# Substitutions at a nanobody interface with Cas2

The target is the CRISPR-associated endoribonuclease Cas2 from Chromatiaceae.

Target sequence: MAFYLVCFDITEDRARYRVGAALLDYGTRVQRSVFEIEVPSGAELERLREAISQELAEDDDCRFYALCKTCRRRSTDTNGERVAYLPAAVLI

Starting nanobody, numbered sequentially along the chain: QVQLVESGGGSVQAGGSLRLSCAASGSTSSINSMGWYRQAPGKQRELVAAIYAGGLILYADFVKGRFTISRDNAKNTVYLQMNSLKPEDTAVYYCKAAAKRPGDPDEVDNYWGQGTQVTVSS

A model of the two together, with the target as the first chain:
């Protein structure tokens, strides 16, 4: 399982909704256009990236930032609360 | 909160077809996606196809146009039409639904069916 922070800027409402719905299956929406996800395999990630790429217009963008376990353990919000972690309900 | 009932599995000769069905019940208005995974003996469970809210569809590479996922929203049922079946498609096929939590639309819970055996003989 590899963890990603996914951020996107998509102008068309229907495309933005579809991208958000696909990402939601893999994790949590943490901001309007920002998801924290975990993907089981590289093959599944490739399919997800390709599907999202088909939704993007010329000026749209979607970025996947890989986060390692050490960096995730040190990540907090402005209140000092942990972020970029997997809640027990997401782990089967 | 969501129960899934699969049907349509069985045995077929190579080149044949099967149609899997998965009916969701319970708190179905919160469903974000439905899809199919499979697990062959000694292998890890792998995605076959998924359909997300808004209609985006995702297929595994090994499908190569042979399978088609579809959804009947009125019946909360997803189907997998499997054509040109090969012995390597032999596996237990699981239906999965991801549903948004009540009052927390930013997270989902996953629900799994019991699985249905598909066996393709050469």
């Amino acid at each position: 399982m590899a963890f990603y922070l996914v951020c996107f800027d998509i102008t068309e409402d229907r495309a933005r909704y579809r991208v958000g719905a696909a990402l939601l299956d893999y994790g949590t929406r943490v901001q309007r256009s920002v998801f924290e996800i975990e993907v089981p395999s590289g093959a599944e990630l490739e399919r997800l990236r390709e599907a999202i790429s088909q939704e993007l217009a010329e000026d749209d963008d979607c970025r996947f930032y890989a986060l390692c376990k050490t960096c995730r353990r040190r990540s907090t919000d402005t209140n000092g609360e942990r972020v970029a972690y997997l809640p027990a309900a997401v782990l089967i | 909160q969501v129960q899934l009932v699969e049907s349509g599995g069985g045995s077929v000769q190579a080149g044949g077809s099967l149609r899997l069905s998965c009916a969701a019940s319970g708190s179905t208005s919160s469903i974000n996606s439905m899809g199919w995974y499979r697990q062959a003996p000694g292998k890890q469970r792998e995605l076959v196809a998924a359909i997300y809210a808004g209609g985006l569809i995702l297929y595994a590479d090994f499908v190569k146009g042979r399978f088609t996922i579809s959804r009947d929203n009125a019946k909360n049922t997803v189907y997998l039409q499997m054509n040109s079946l090969k012995p390597e498609d032999t596996a237990v096929y699981y239906c999965k639904a991801a549903a948004k939590r009540p009052g927390d639309p930013d997270e989902v819970d996953n629900y799994w069916g019991q699985g249905t055996q598909v066996t393709v003989s050469s």

All structures and effects on binding described here come from computation rather than experiment.

## CDR3 beside target Leu24 and Thr28

Candidate 1 introduces V108P into the starting design, the first template, where Val108 rests against target Leu24. It scores far below the template, and the model cannot place it reliably on Cas2. Proline may force the CDR3 backbone into a shape that no longer fits.

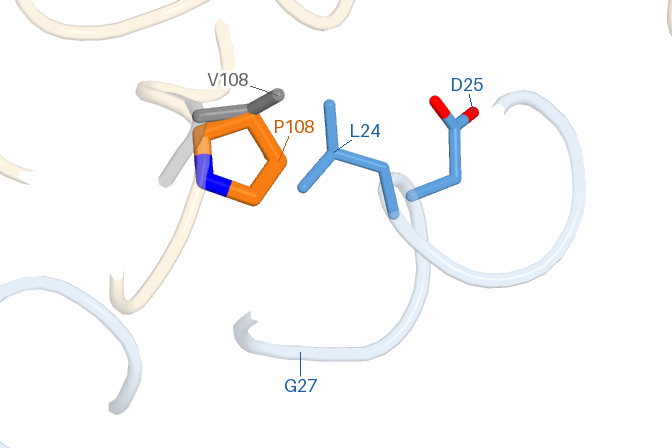
V108P overlaid on the template's pose near target Leu24, Asp25 and Gly27, with the old side chain gray, the new one orange and target residues blue. Dashes in these pictures mark polar contacts in a single prediction; the text counts only contacts that most of the models share.

Candidate 2 carries E107R, reversing the charge of a CDR3 residue that lies against target Thr28. The substitution is predicted to be beneficial, and this candidate becomes the template. Arg107 keeps the Thr28 contact, while binder Val108 gains one with target Asp25. No new salt bridge appears, but a positive charge may suit a site that includes acidic residues.

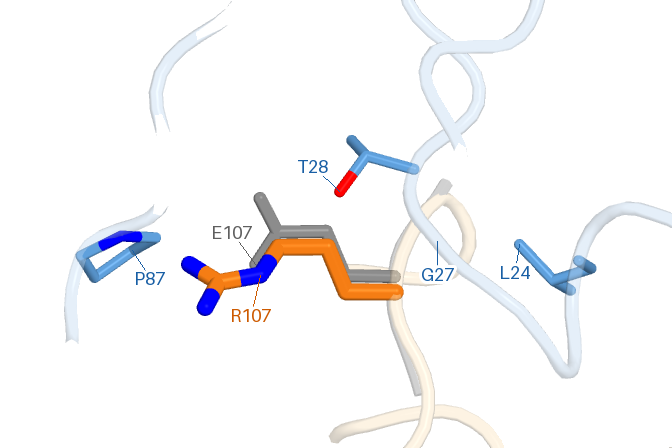
E107R beside target Leu24, Gly27, Thr28 and Pro87.

## CDR1 and CDR2 on the target helices

Candidate 3 is N32G+L56G. Binder Asn32 hydrogen-bonds to target Asp25 and the Ala21 backbone and also touches Leu24, while binder Leu56 sits among target Arg18, Ala22, Ala51 and Glu55. By the model, this candidate is much less likely to bind. No dependable pose emerges, probably because the glycines remove side-chain contacts and loosen the loops, though either could be responsible.

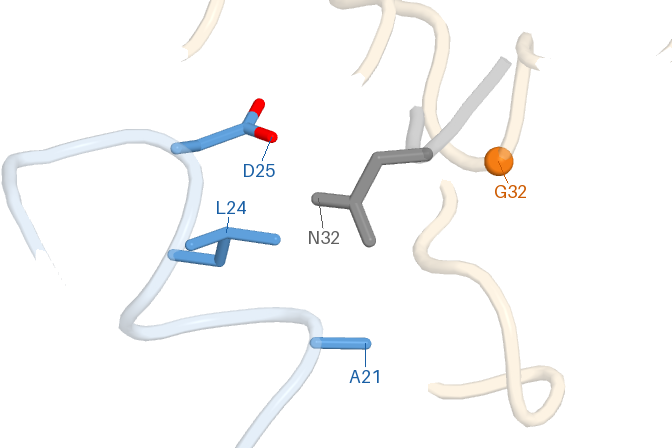
N32G superimposed on the template's pose, with target Ala21, Leu24 and Asp25.

Candidate 4 makes the substitution L58Y in CDR2, where leucine contacts target Arg47, Leu48 and Ala51. It is expected to hurt badly. Tyr58 touches and hydrogen-bonds to Arg47 but leaves Leu48 and Ala51, and the nanobody shifts. Binder Leu47 loses target Glu44, and target Asp25 loses its salt bridge to binder Lys96 and its contact with Val108. The ring seems too large here, and the new hydrogen bond does not repay the disruption.

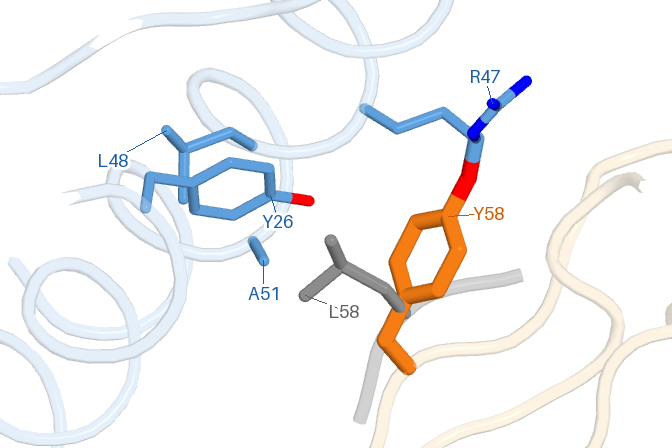
L58Y among target Tyr26, Arg47, Leu48 and Ala51.

Candidate 5 combines G55D+I57R+L58Y+K96D. In the template, Gly55 and Ile57 only graze target Arg18 and Ala51 respectively, Leu58 sits as before, and Lys96 in CDR3 pairs with target Asp25. The combination is far inferior by the score and has no convincing pose. L58Y is already damaging alone, and Asp96 probably adds repulsion where there was a salt bridge.

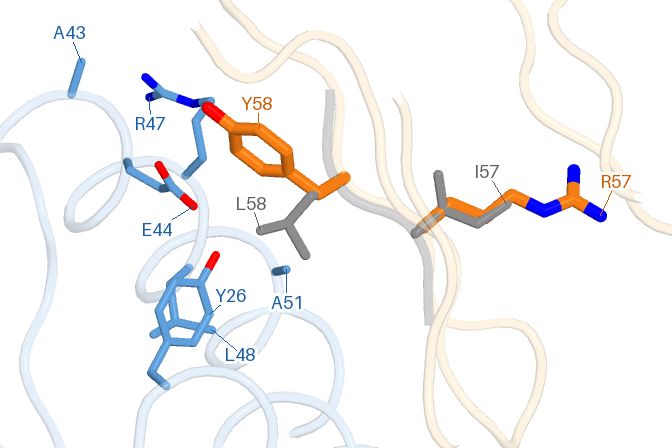
L58Y and I57R overlaid on the template's pose near target Glu44, Arg47, Leu48 and Ala51.

## The loops around target Arg29 and Asp25

Candidate 6 is G55R+L56S+D106Q+R107K. Binder Gly55 and Leu56 lie by target Arg18, and binder Arg107 meets target Thr28. Binder Asp106 holds target Arg29 through a salt bridge and a hydrogen bond between their backbones. The set is predicted to be strongly deleterious, and its placement is uncertain. Losing the nonpolar bulk of Leu56 is a plausible cause, but it is not isolated.

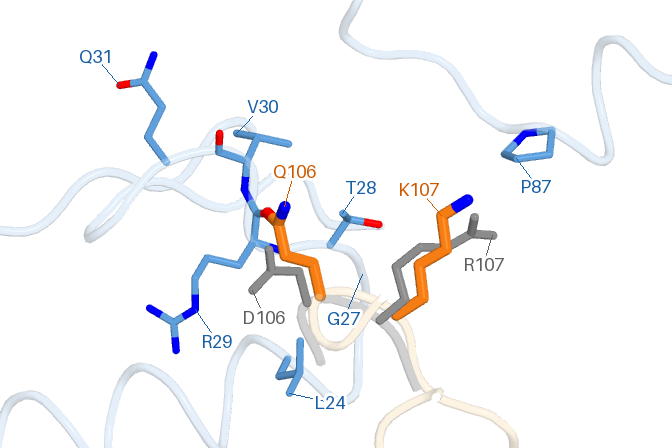
D106Q and R107K laid onto the template's pose near target Thr28, Arg29 and Pro87.

Candidate 7 brings together A53K+A98G+K100Y+D106N. The template's Ala53 contacts target Tyr17, Ala98 skims target Asp25, Lys100 leans on target Leu24, and Asp106 pairs with target Arg29. This candidate scores far below the template and yields no reliable complex. Larger side chains at binder positions 53 or 100 may crowd the interface.

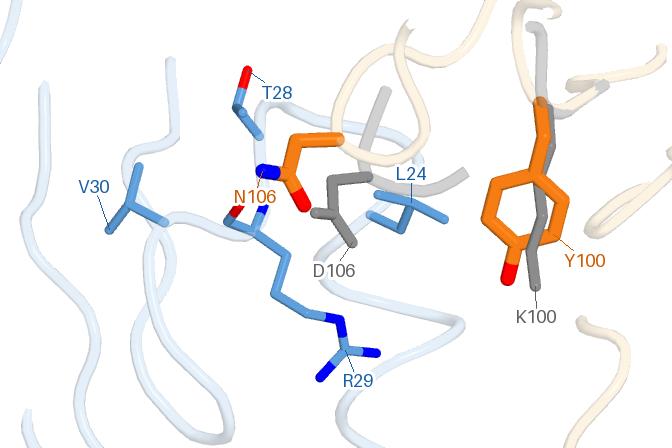
D106N and K100Y superimposed on the template's pose, with target Leu24, Thr28, Arg29 and Val30.

Candidate 8 is N32Y+S33G+Y52R+A53D. Binder Asn32 and Ser33 hydrogen-bond to target Asp25, and binder Ala53 meets target Tyr17. Binder Tyr52 covers target Ala21, Ala22 and Asp25 and hydrogen-bonds to Tyr26. Binding is much less likely, by the model, which settles on no clear pose. Removing polar partners of Asp25 together with the aromatic cover probably dismantles the center of the interface.

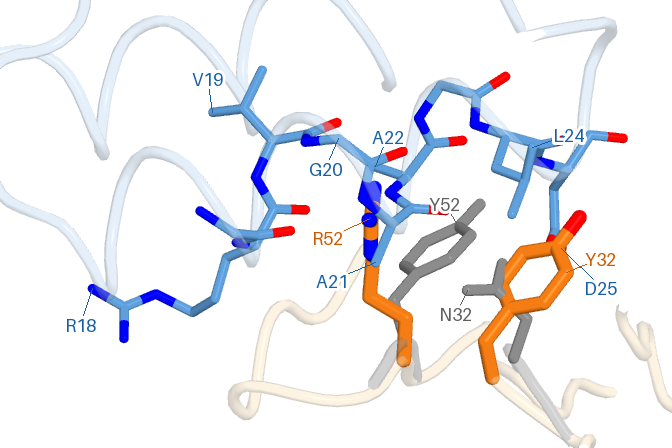
N32Y and Y52R overlaid on the template's pose along the target helix from Tyr17 to Asp25.

Candidate 9, S33D+R107E, replaces the serine bonded to target Asp25 and restores the original glutamate beside target Thr28. The pair is expected to hurt severely, and no trustworthy pose results. Binder Asp33 would probably repel Asp25, while the reversion gives up the gain of candidate 2.

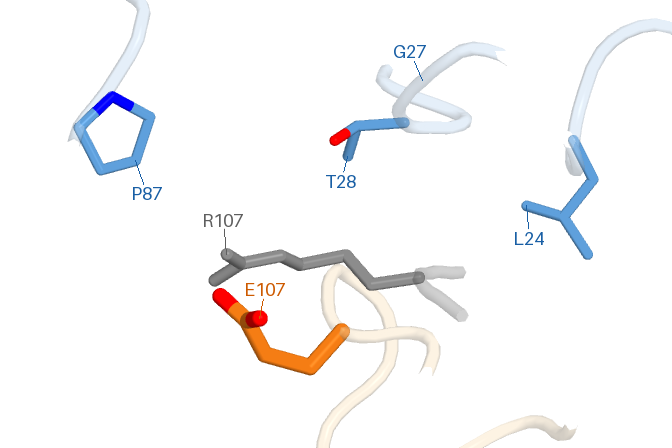
R107E laid onto the template's pose beside target Leu24, Gly27, Thr28 and Pro87.

## The CDR2 edge and the CDR3 loop

Candidate 10 carries Y59W, at a CDR2 residue that only brushes target Arg47. The substitution is predicted to be neutral, so the template stays. Trp59 makes the same marginal contact, which suggests that this side chain contributes little to the interface.

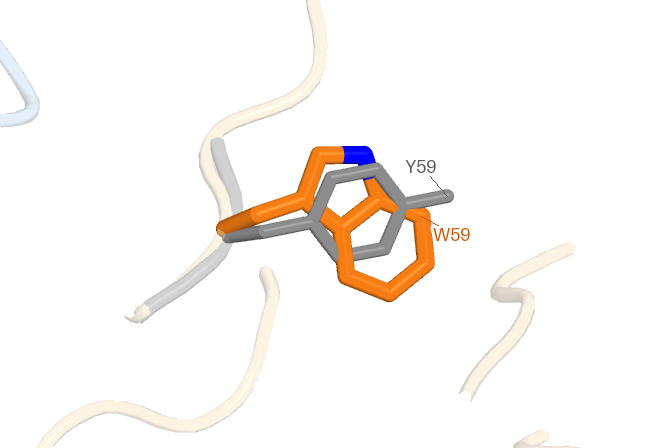
Y59W, with no target residue near enough to be drawn.

Candidate 11 alters CDR3 with A98G+A99V+K100P+D106N. Binder Ala98 lies at the fringe of target Asp25 and Ala99 has no lasting contact, while binder Lys100 touches target Leu24 and Asp106 pairs with target Arg29. The candidate is superior by the score and becomes the template.

Asn106 retains the backbone hydrogen bond and packing with Arg29, without the salt bridge. Gly98 still skims Asp25, and Val99 and Pro100 make no persistent contact. Binder Asn32 also loses target Leu24, and Val108 loses target Asp25. The contacts do not explain the gain, which may come from the loop's shape. A98G and D106N also appear in candidate 7, so suspicion there shifts toward A53K or K100Y.

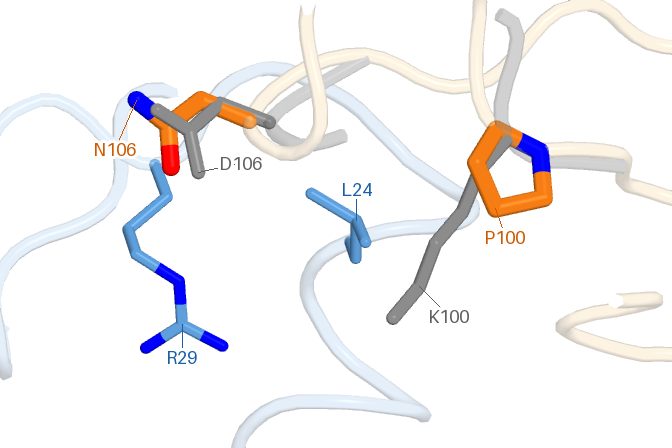
D106N and K100P with target Leu24 and Arg29.

Candidate 12 is V99A+P100K+D104N+R107P. Of the binder residues replaced, only Arg107 steadily touches the target, at Thr28 and Pro87. The candidate scores far below the new template and cannot be placed with confidence. Pro107 might distort the neighboring backbone bond to target Arg29, although the reversions at 99 and 100 could also matter.

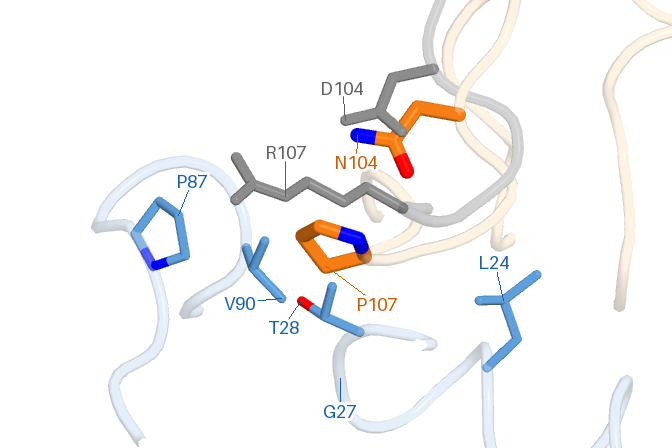
R107P and D104N overlaid on the template's pose near target Leu24, Thr28, Pro87 and Val90.

## CDR2 between the target helices

Candidate 13 combines G55P+L58K+G98S+R107P. In the template, Gly55 and Gly98 lightly touch target Arg18 and Asp25 respectively, Leu58 rests on target Leu48 and Ala51, and Arg107 meets target Thr28 and Pro87. The predicted effect is strongly deleterious, with no credible pose. A charge on the nonpolar patch at position 58 and the backbone constraints of the prolines are all possible causes.

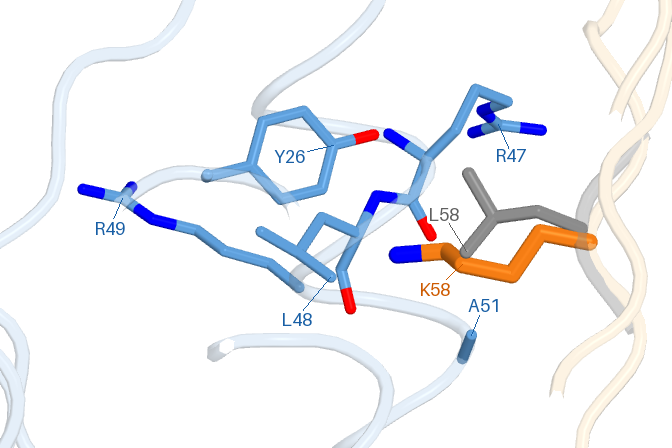
L58K superimposed on the template's pose near target Tyr26, Arg47, Leu48 and Ala51.

Candidate 14 is S33P+L56I+P105I+N110D. Binder Ser33 bonds to target Asp25, and Leu56 fits against target Arg18, Ala51 and Glu55. Binder Pro105 grazes target Leu24, as Asn110 does target Asp25 and Val90. By the model, the candidate is far less likely to bind, and its pose is unresolved. Proline cannot donate serine's hydrogen bond and Asp110 brings negative charge near Asp25, so the loss need not come from the conservative L56I.

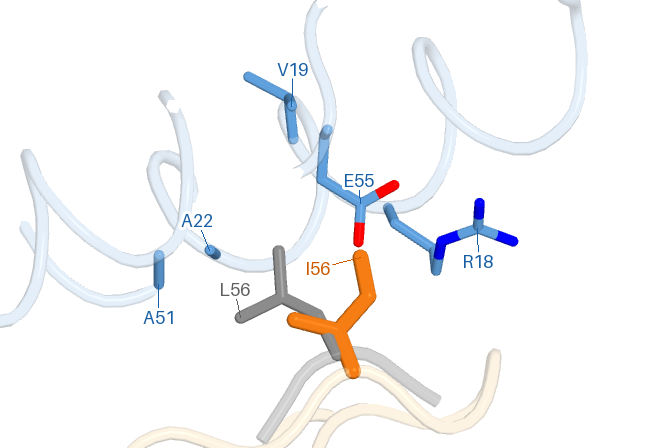
L56I laid onto the template's pose among target Arg18, Ala22, Ala51 and Glu55.

Candidate 15, L56D+R101Q, changes the same leucine along with a CDR3 arginine that has no stable target contact. It is far inferior by the score, again without a reliable pose. Asp56 is the likelier cause, since it trades nonpolar packing for a negative charge near target Glu55, but R101Q is not tested separately.

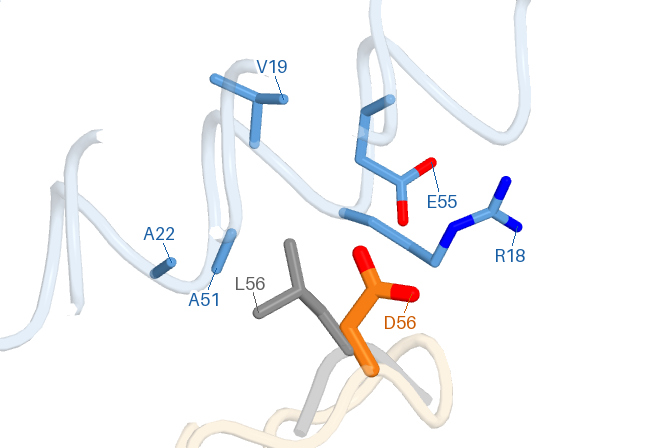
L56D overlaid on the template's pose among target Arg18, Ala22, Ala51 and Glu55.

Candidate 16 applies Y59D to the tyrosine at the edge of target Arg47. It scores about level with the template and is not carried forward. Asp59 remains in glancing contact and forms no salt bridge, so an opposite charge nearby does not appear sufficient to help.

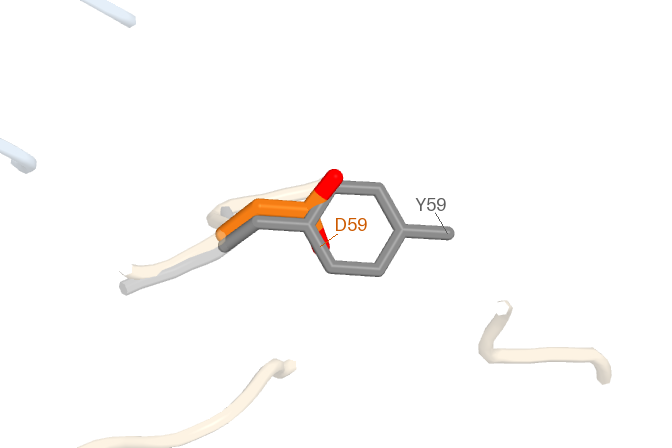
Y59D, with no target residue within drawing distance.

Candidate 17 is Y52F+Y59K. Binder Tyr52 lies over target Ala21, Ala22 and Asp25 and hydrogen-bonds to Tyr26, while binder Tyr59 brushes target Arg47. The pair is expected to help, and the candidate becomes the template. Phe52 keeps the ring's packing without the hydrogen bond, Lys59 stays peripheral, and binder Leu58 loses target Ala51. A less polar ring may suit the alanine surface, or the added positive charge may be favorable, but the contacts do not settle which.

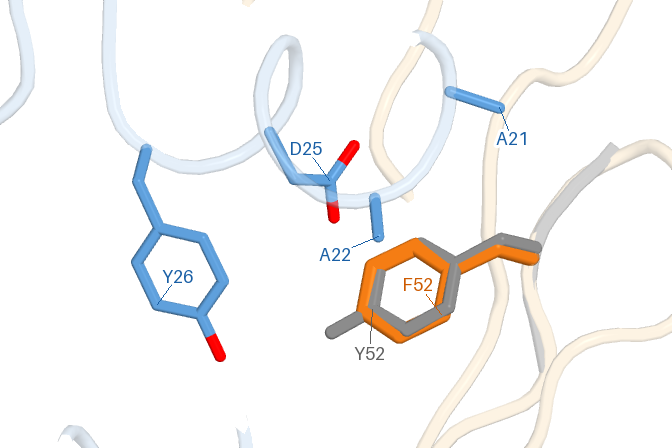
Y52F against target Ala21, Ala22, Asp25 and Tyr26.

## The whole interface

Candidate 17 is the best design overall. It carries Y52F+Y59K+A98G+A99V+K100P+D106N+E107R and scores far above the starting nanobody, with a confidently predicted interface.

Final sequence: QVQLVESGGGSVQAGGSLRLSCAASGSTSSINSMGWYRQAPGKQRELVAAIFAGGLILKADFVKGRFTISRDNAKNTVYLQMNSLKPEDTAVYYCKAGVPRPGDPNRVDNYWGQGTQVTVSS

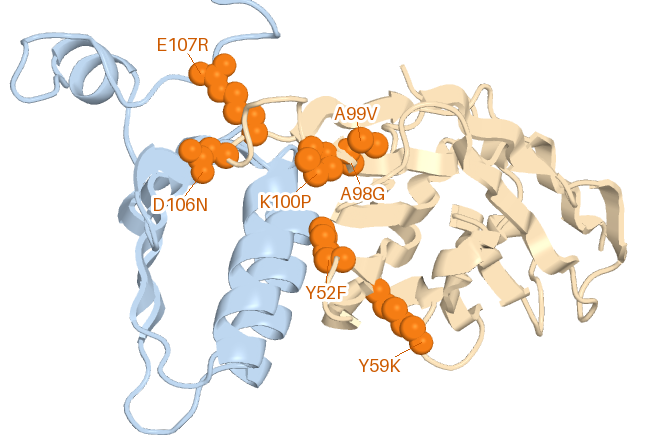
The final complex, with Cas2 pale blue, the nanobody pale orange and side chains that differ from the start as orange spheres.

The predictions favor a binder that surrounds target Asp25 with hydrogen-bond donors and a positive charge, supplied here by Asn32, Ser33 and Lys96. On the target helices they favor closely fitting nonpolar side chains: an aromatic ring at binder position 52 over Ala21 and Ala22, a small residue at 53 by Tyr17, leucine at 56 between Arg18 and Ala51, and leucine at 58 on Leu48. The framework adds support, with Tyr37 and Leu47 meeting target Glu44 and Asp61 pairing with target Arg47.

In CDR3, the favored arrangement has a backbone hydrogen bond from position 106 to target Arg29, arginine rather than glutamate at 107 beside target Thr28, and valine at 108 on target Leu24. The salt bridge to target Arg29 and the hydrogen bond to target Tyr26 appear dispensable, and binder position 59 accepts varied side chains.

The clearest substitutions to avoid are L58Y and V108P, each predicted to be strongly deleterious alone. With less certainty, because the evidence comes from combinations, the predictions also disfavor acidic residues facing target Asp25, small or polar replacements for binder Leu56, and proline at binder positions 33 or 107.